# Substitutions in a minibinder against meromycolate extension acyl carrier protein

The target is the meromycolate extension acyl carrier protein of Actinomycetes.

Target sequence: MAATQEEIIAGLAEIIEEVTGIEPSEVTPEKSFVDDLDIDSLSMVEIAVQTEDKYGVKIPDEDLAGLRTVGDVVAYIQKLEEENPEAAAALREKFAADQ

Starting minibinder: NDPEEVFKRILRFFRKLFRYARRLLKERARENGEGEEEVRRRRRRVRKFLRSFFDYFTAILERRGIDEEEMEEEFDRFERELEELLR

Predicted structure:
């Protein structure tokens, strides 16, 4: 089962809070990282690295430039999970290994 | 020597440094049995360290620019300093 939008936003909000101190409640799909959340280029780099790490994905530099809003990142992660369901399944099993 | 392209190279370099630092911090936490709070504290220290390098680079670029040789020398120096911090 792929991660829901709400699950991904919650994970991103945790990352953004760690990197910037922004409250998770401010992190909603329509928010722009630069224009609304006031996140600078270096913080965006760290957020990208933590996002790659958390979801087991790679975000090429050229794709990162096009991810302007929280919703853009959510859609990007969901698209990657659809394109590589074997990798997505392994990731879900890793997080579900609360056995 | 397009300033925009130089800035993108600087961002790419820092992306590599963050990836490297995160990998090393995970390895050490596993080896030493460190909890999430200790790892988080170390990540904050790395973040502050890399912020000061980034501010230094951007200040130089804004003031006078930087040529390829000078940039490579600075990249090498910062990598060594990061490795020392994480040792």
């Amino acid at each position: 089962m792929a991660a829901t939008q709400e699950e991904i936003i919650a994970g991103l909000a945790e990352i953004i809070e760690e990197v910037t101190g922004i409250e998770p409640s401010e992190v909603t799909p329509e928010k722009s990282f630069v224009d609304d959340l006031d996140i600078d280029s270096l913080s965006m780099v760290e957020i990208a690295v933590q996002t790659e790490d958390k979801y087991g994905v790679k975000i090429p530099d050229e794709d990162l430039a096009g991810l302007r809003t929280v919703g853009d990142v959510v859609a990007y992660i969901q698209k990657l999970e659809e394109e590589n369901p074997e990798a997505a399944a392994a990731l879900r099993e890793k997080f579900a290994a609360d056995q | 020597n397009d300033p925009e392209e130089v800035f993108k190279r600087i961002l790419r370099f820092f992306r590599k440094l963050f990836r490297y630092a995160r990998r090393l911090l995970k390895e050490r936490a596993r080896e030493n049995g460190e909890g999430e709070e200790e790892v988080r504290r170390r990540r904050r220290r790395v973040r502050k360290f890399l912020r000061s390098f980034f501010d230094y680079f951007t200040a130089i670029l804004e003031r006078r620019g930087i040529d390829e040789e000078e940039m490579e020398e600075e990249f090498d120096r910062f990598e060594r300093e990061l490795e020392e911090l994480l040792r």

All structures here are computed, and every statement about binding is a prediction drawn from them, not a measurement.

## Step 1: R to Y at position 15, F to V at position 18

In the binder's first helix, R15 forms salt bridges with target E52 and D61 and a hydrogen bond to the I59 backbone. Binder F18 rests on target L42, V45, E46 and V49. The variant is predicted to engage the target far less tightly than its parent, the starting design.

Y15 touches more residues and keeps the backbone bond, but cannot form salt bridges. V18 falls short of target L42, and binder F7 and L11 lose their contacts. Lost charge pairing and thinner packing may both contribute.

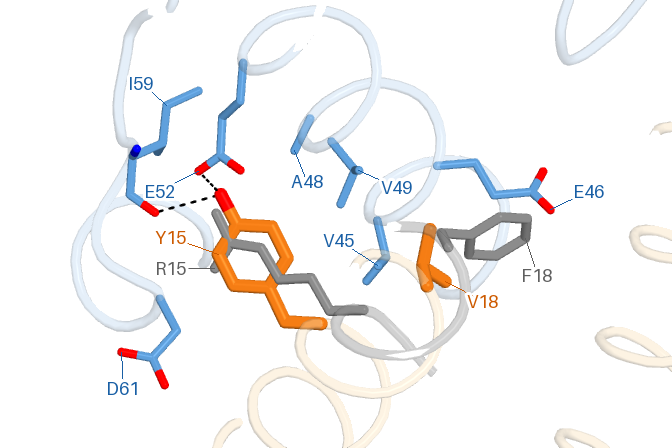
R to Y at position 15 and F to V at position 18 near target V45, V49, E52 and D61, with old side chains gray, new ones orange and target residues blue. Only one of the repeated predictions is pictured each time, with dashes for its possible hydrogen bonds; the discussion ignores those that don't recur across predictions.

## Step 2: K to E at position 26, R to L at position 40

Binder K26, in the first helix, pairs with target D53, while R40, in the second, has no lasting contact. These substitutions sharply reduce predicted binding.

E26 loses the salt bridge, and L40 only grazes target E18. Removing two positive charges probably suits this acidic target poorly.

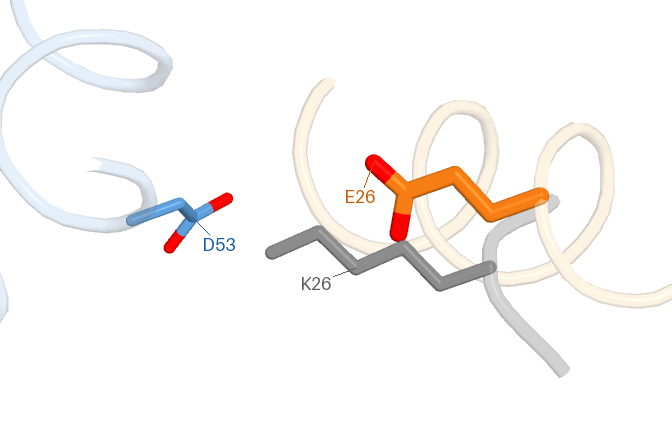
K to E at position 26, with target D53.

## Step 3: R to Y at position 15, R to K at position 47

Binder R15 bridges target E52 and D61. R47, in the second helix, lies against target V19 and bridges E18 and E46. Grafting both substitutions onto the parent greatly loosens its modelled grip.

Y15 again gives up its salt bridges, and K47 holds only target E46. Arginine's broad charged tip may span two acids where lysine cannot, though the substitutions are not tested apart.

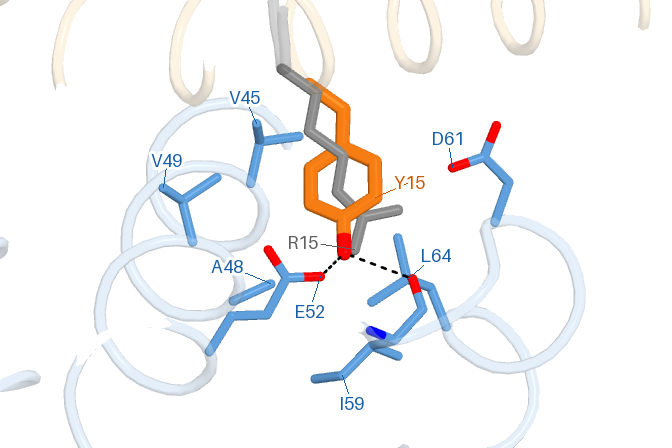
R to Y at position 15, with target V45, E52, I59 and D61.

## Step 4: L to Q at position 11, F to V at position 18

Binder L11, in the first helix, sits against target S41 and V45, and F18 covers the patch from L42 to V49. The variant is expected to bind far less tightly than the parent.

Q11 merely brushes target V45 and L64, and V18 again misses L42. Binder F7, F14 and K26 also lose contacts, suggesting that a more polar, less bulky face seats poorly.

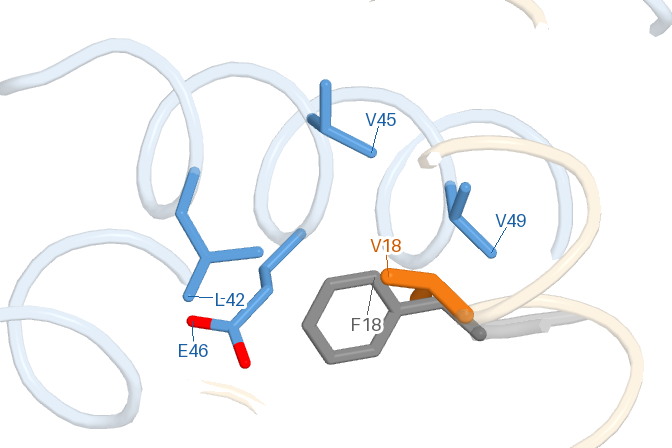
F to V at position 18, with target L42, V45, E46 and V49.

## Step 5: F to Y at position 14, R to K at position 15

Binder F14 leans on target L42, beside R15 and its bonds to target E52, D61 and I59. Although chemically conservative, the pair greatly reduces predicted binding.

No reliable bound arrangement emerges, so the new contacts are unknown. A hydroxyl may be unwelcome beside target L42, or lysine may fail to reproduce arginine's network.

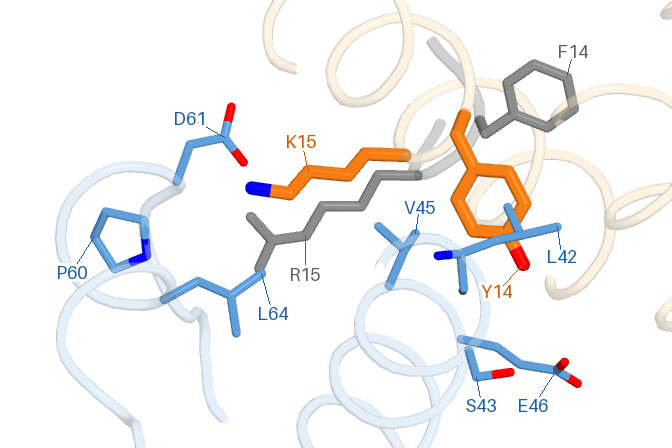
F to Y at position 14 and R to K at position 15, overlaid on the parent's pose near target L42, V45 and D61.

## Step 6: F to L at position 7, R to E at position 15

Binder F7, early in the first helix, touches target S41, while R15 pairs with target E52 and D61. Introducing these substitutions loosens the predicted grip.

L7 makes no lasting contact, and E15 keeps only target V45. Binder R12 leaves target D61, and binder R19 lies close to the like-charged target K58. An acid at position 15 is a likely mismatch for arginine's acidic partners.

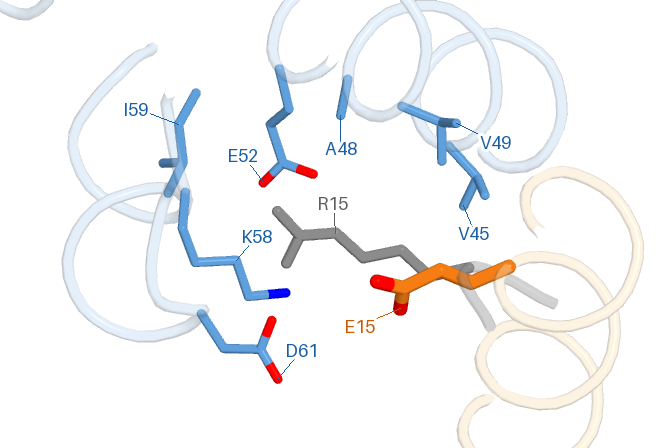
R to E at position 15, with target V45, E52, K58 and D61.

## Step 7: D to L at position 2, F to G at position 13

Neither binder D2, in the opening loop, nor F13, in the first helix, has a steady hold on the target. The variant is predicted to bind more tightly than the parent and becomes the new parent.

L2 and G13 also stay clear of the target, so contacts do not explain the gain.

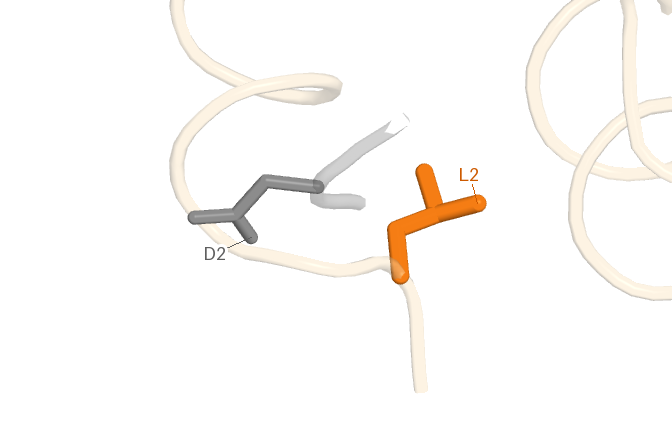
D to L at position 2, with the old binder overlaid on the new pose and no target residue close enough to draw.

## Step 8: L to M at position 11, R to I at position 43

Binder L11 meets target S41 and V45, and R43, in the second helix, pairs with target E18. Together, the substitutions reduce computed binding.

M11 keeps leucine's contacts and adds target L42, and binder R12 gains a salt bridge to target D61. I43, however, only skims target E46. The lost bridge to E18 may outweigh the gains, though methionine could carry its own cost.

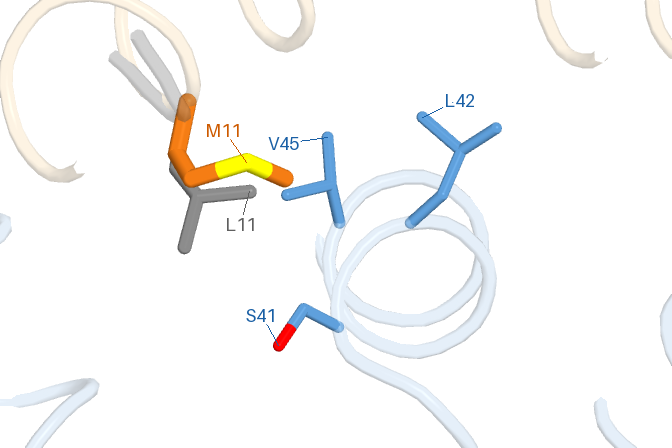
L to M at position 11, with target S41, L42 and V45.

## Step 9: R to L at position 12, R to A at position 22

In the binder's first helix, R12 lies against target D61, and R22 touches target Q50 and pairs with D53. Grafting on these substitutions leaves the predicted grip about the same, and the parent is retained.

L12 still touches D61, while A22 scarcely reaches D53. The lost bridge seems dispensable, perhaps because binder K26 serves the same acid.

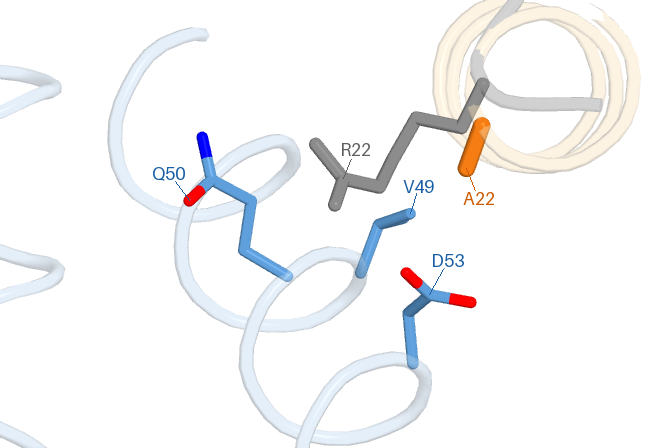
R to A at position 22, with target V49, Q50 and D53.

## Step 10: R to E at position 19, G to R at position 65

Binder R19, in the first helix, rests on target V49 and pairs with E52. G65 lies in a binder loop with no target contact. The variant is expected to engage the target more tightly and becomes the parent.

E19 keeps V49 but puts a negative charge near E52, and R65 makes no lasting contact. These contacts do not account for the gain. Nearby target K58 might favor an acid, but neither substitution can be credited alone.

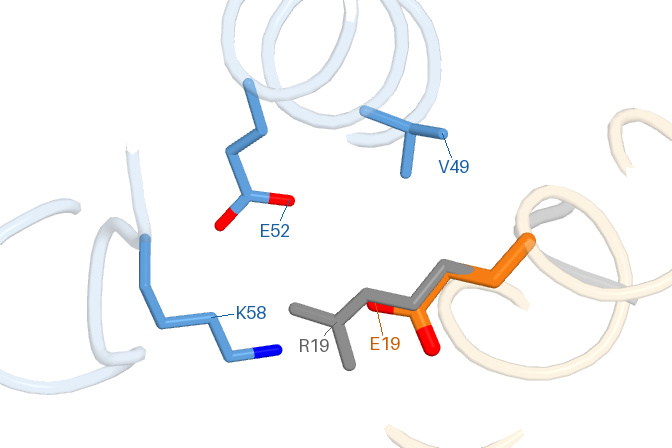
R to E at position 19, with target V49, E52 and K58.

## Step 11: F to Y at position 54, E to I at position 70

Binder F54, in the second helix, presses on target L42, while E70, in the third, is off the interface. The pair hardly alters predicted binding and is not kept.

Y54 preserves the L42 contact, presumably through the same aromatic ring. I70 stays off the target, and binder R12 slips from target D61 at no evident cost.

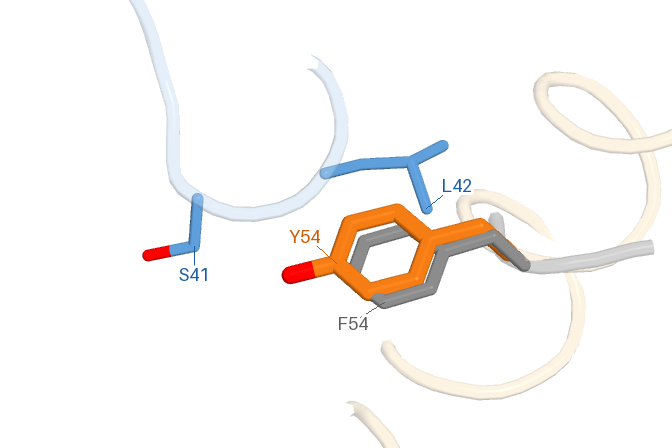
F to Y at position 54, with target S41 and L42.

## Step 12: R to E at position 23, E to D at position 81

Binder R23, in the first helix, and E81, in the third, have no persistent target contacts. Adding these substitutions leaves the modelled grip essentially unchanged, and the parent stays.

Neither new residue engages the target, which probably explains the tolerance. Binder R12 again lets go of target D61.

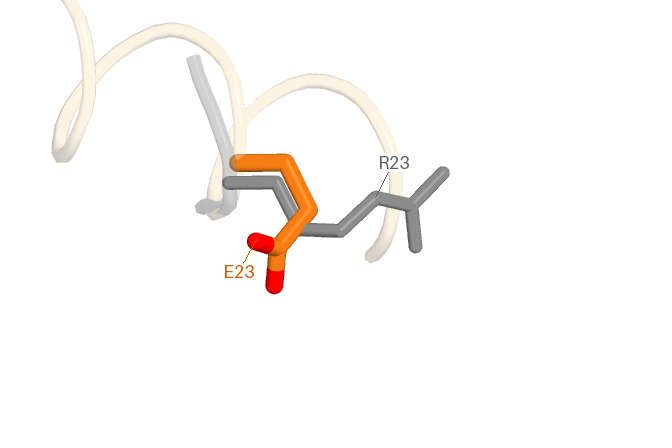
R to E at position 23, with no target residue close enough to draw.

## Step 13: F to M at position 18, E to R at position 36

In this parent, binder F18 covers target L42, E46 and V49, while E36, in the second helix, makes no contact. The variant is predicted to bind less tightly.

M18 reaches the same residues plus target V45, and R36 stays clear. The contacts show no obvious defect, but a flexible chain may fit this patch less well than a rigid ring.

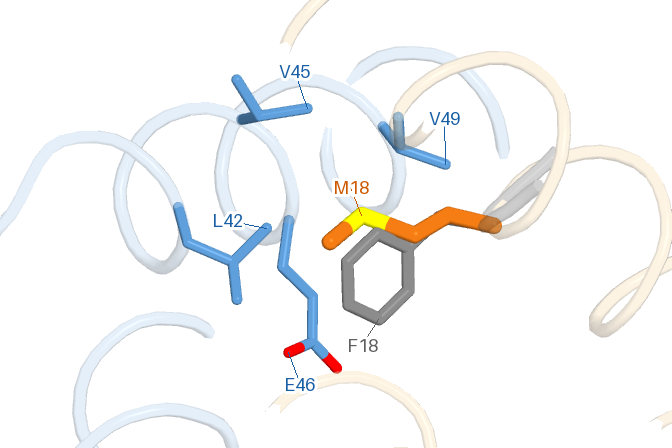
F to M at position 18, with target L42, V45, E46 and V49.

## Step 14: R to Q at position 15, F to W at position 18

Binder R15 links target E52, D61 and I59, and F18 lies over target L42, E46 and V49. These substitutions reduce expected binding.

Q15 retains only target V45, W18 loses L42, and binder R12 leaves target D61. With smaller and larger replacements both appearing in weaker designs, phenylalanine's particular shape may matter at position 18, although the lost salt bridges could explain this result.

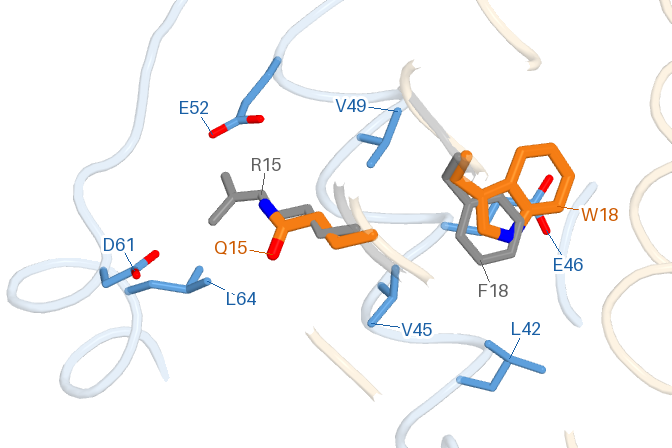
R to Q at position 15 and F to W at position 18, with target L42, V45, V49, E52 and D61.

## Step 15: F to Y at position 54, E to Y at position 74

Binder F54 contacts target L42, and E74, in the third helix, lies off the interface. Grafting on both tyrosines leaves the computed grip much as it was, and neither is kept.

Y54 again meets L42, while Y74 finds no target partner. Position 54 appears to have room for a hydroxyl.

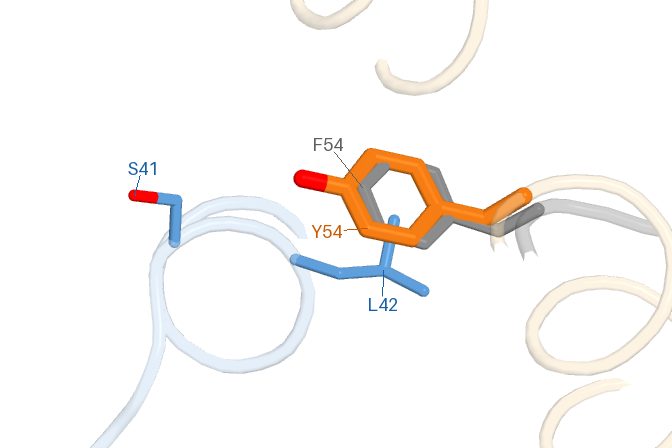
F to Y at position 54, beside target S41 and L42.

## Step 16: R to I at position 51, F to L at position 54

Binder R51, in the second helix, pairs with target D40, hydrogen-bonds to S43 and joins binder F54 against target L42. The variant is predicted to engage the target far less tightly than the parent.

Its placement on the target is uncertain. Isoleucine cannot make arginine's polar bonds and leucine lacks the ring, so either loss may be responsible.

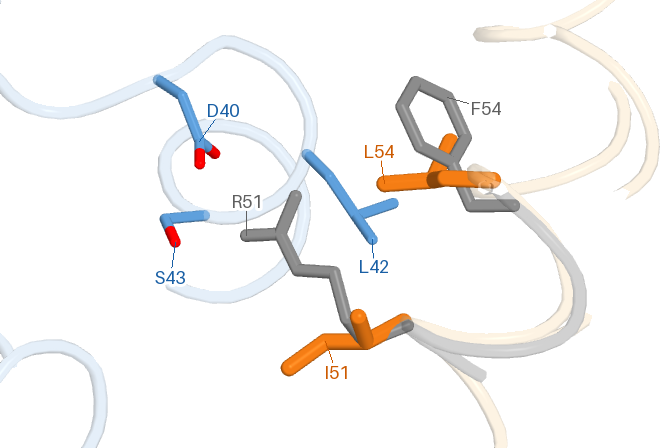
R to I at position 51 and F to L at position 54, overlaid on the parent's pose near target D40, L42 and S43.

## Step 17: L to W at position 11, R to Y at position 47

Binder L11 fits against target S41 and V45, and R47 spans target E18, V19 and E46. The pair sharply reduces predicted binding.

No dependable complex is obtained. Tryptophan may crowd a site suited to leucine, and tyrosine has no positive charge to offer the two acids.

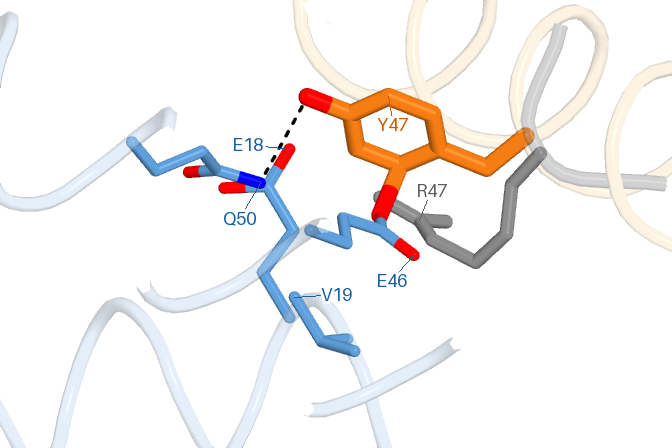
R to Y at position 47, with target E18, V19, E46 and Q50.

## What the target wants from a binder

The best design comes from step 10 and carries four substitutions: D to L at position 2, F to G at position 13, R to E at position 19 and G to R at position 65. Its interface is modelled with confidence, and it is predicted to bind more tightly than the starting design.

Final minibinder: NLPEEVFKRILRGFRKLFEYARRLLKERARENGEGEEEVRRRRRRVRKFLRSFFDYFTAILERRRIDEEEMEEEFDRFERELEELLR

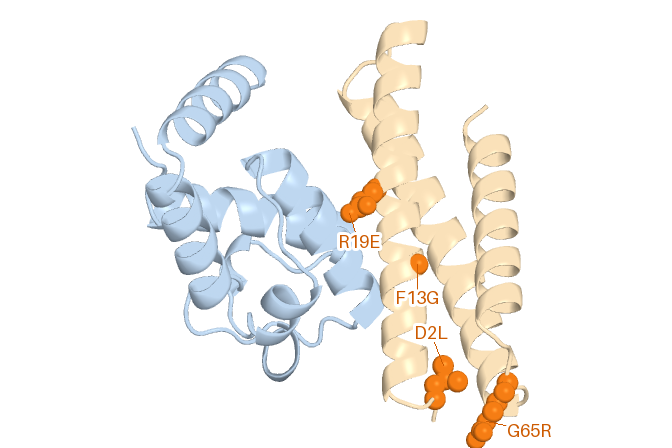
The final complex, with the target pale blue, the binder pale orange and the side chains that differ from the start as orange spheres.

The predictions favor a nonpolar center ringed by positive charge. Binder F7, L11, F14, F18 and F54 cover target S41, L42, V45 and V49. Leucine is favored at position 11 and phenylalanine at 14 and 18, while 54 accepts phenylalanine or tyrosine.

Around this center, the models favor arginines with several partners: binder R15 for target E52, D61 and the I59 backbone, R47 for E18 and E46, and R51 for D40 and S43. Binder K26 and R43, paired with target D53 and E18, also appear worth keeping. Positions 12, 19, 22 and 23 are more permissive, as are the third-helix positions tried.

The predictions argue against resizing the central side chains, removing the anchoring charges, or assuming that lysine can stand in for arginine. Extra contacts alone do not ensure tighter predicted binding. Because every substitution was made alongside another, these preferences remain inferences from pairs.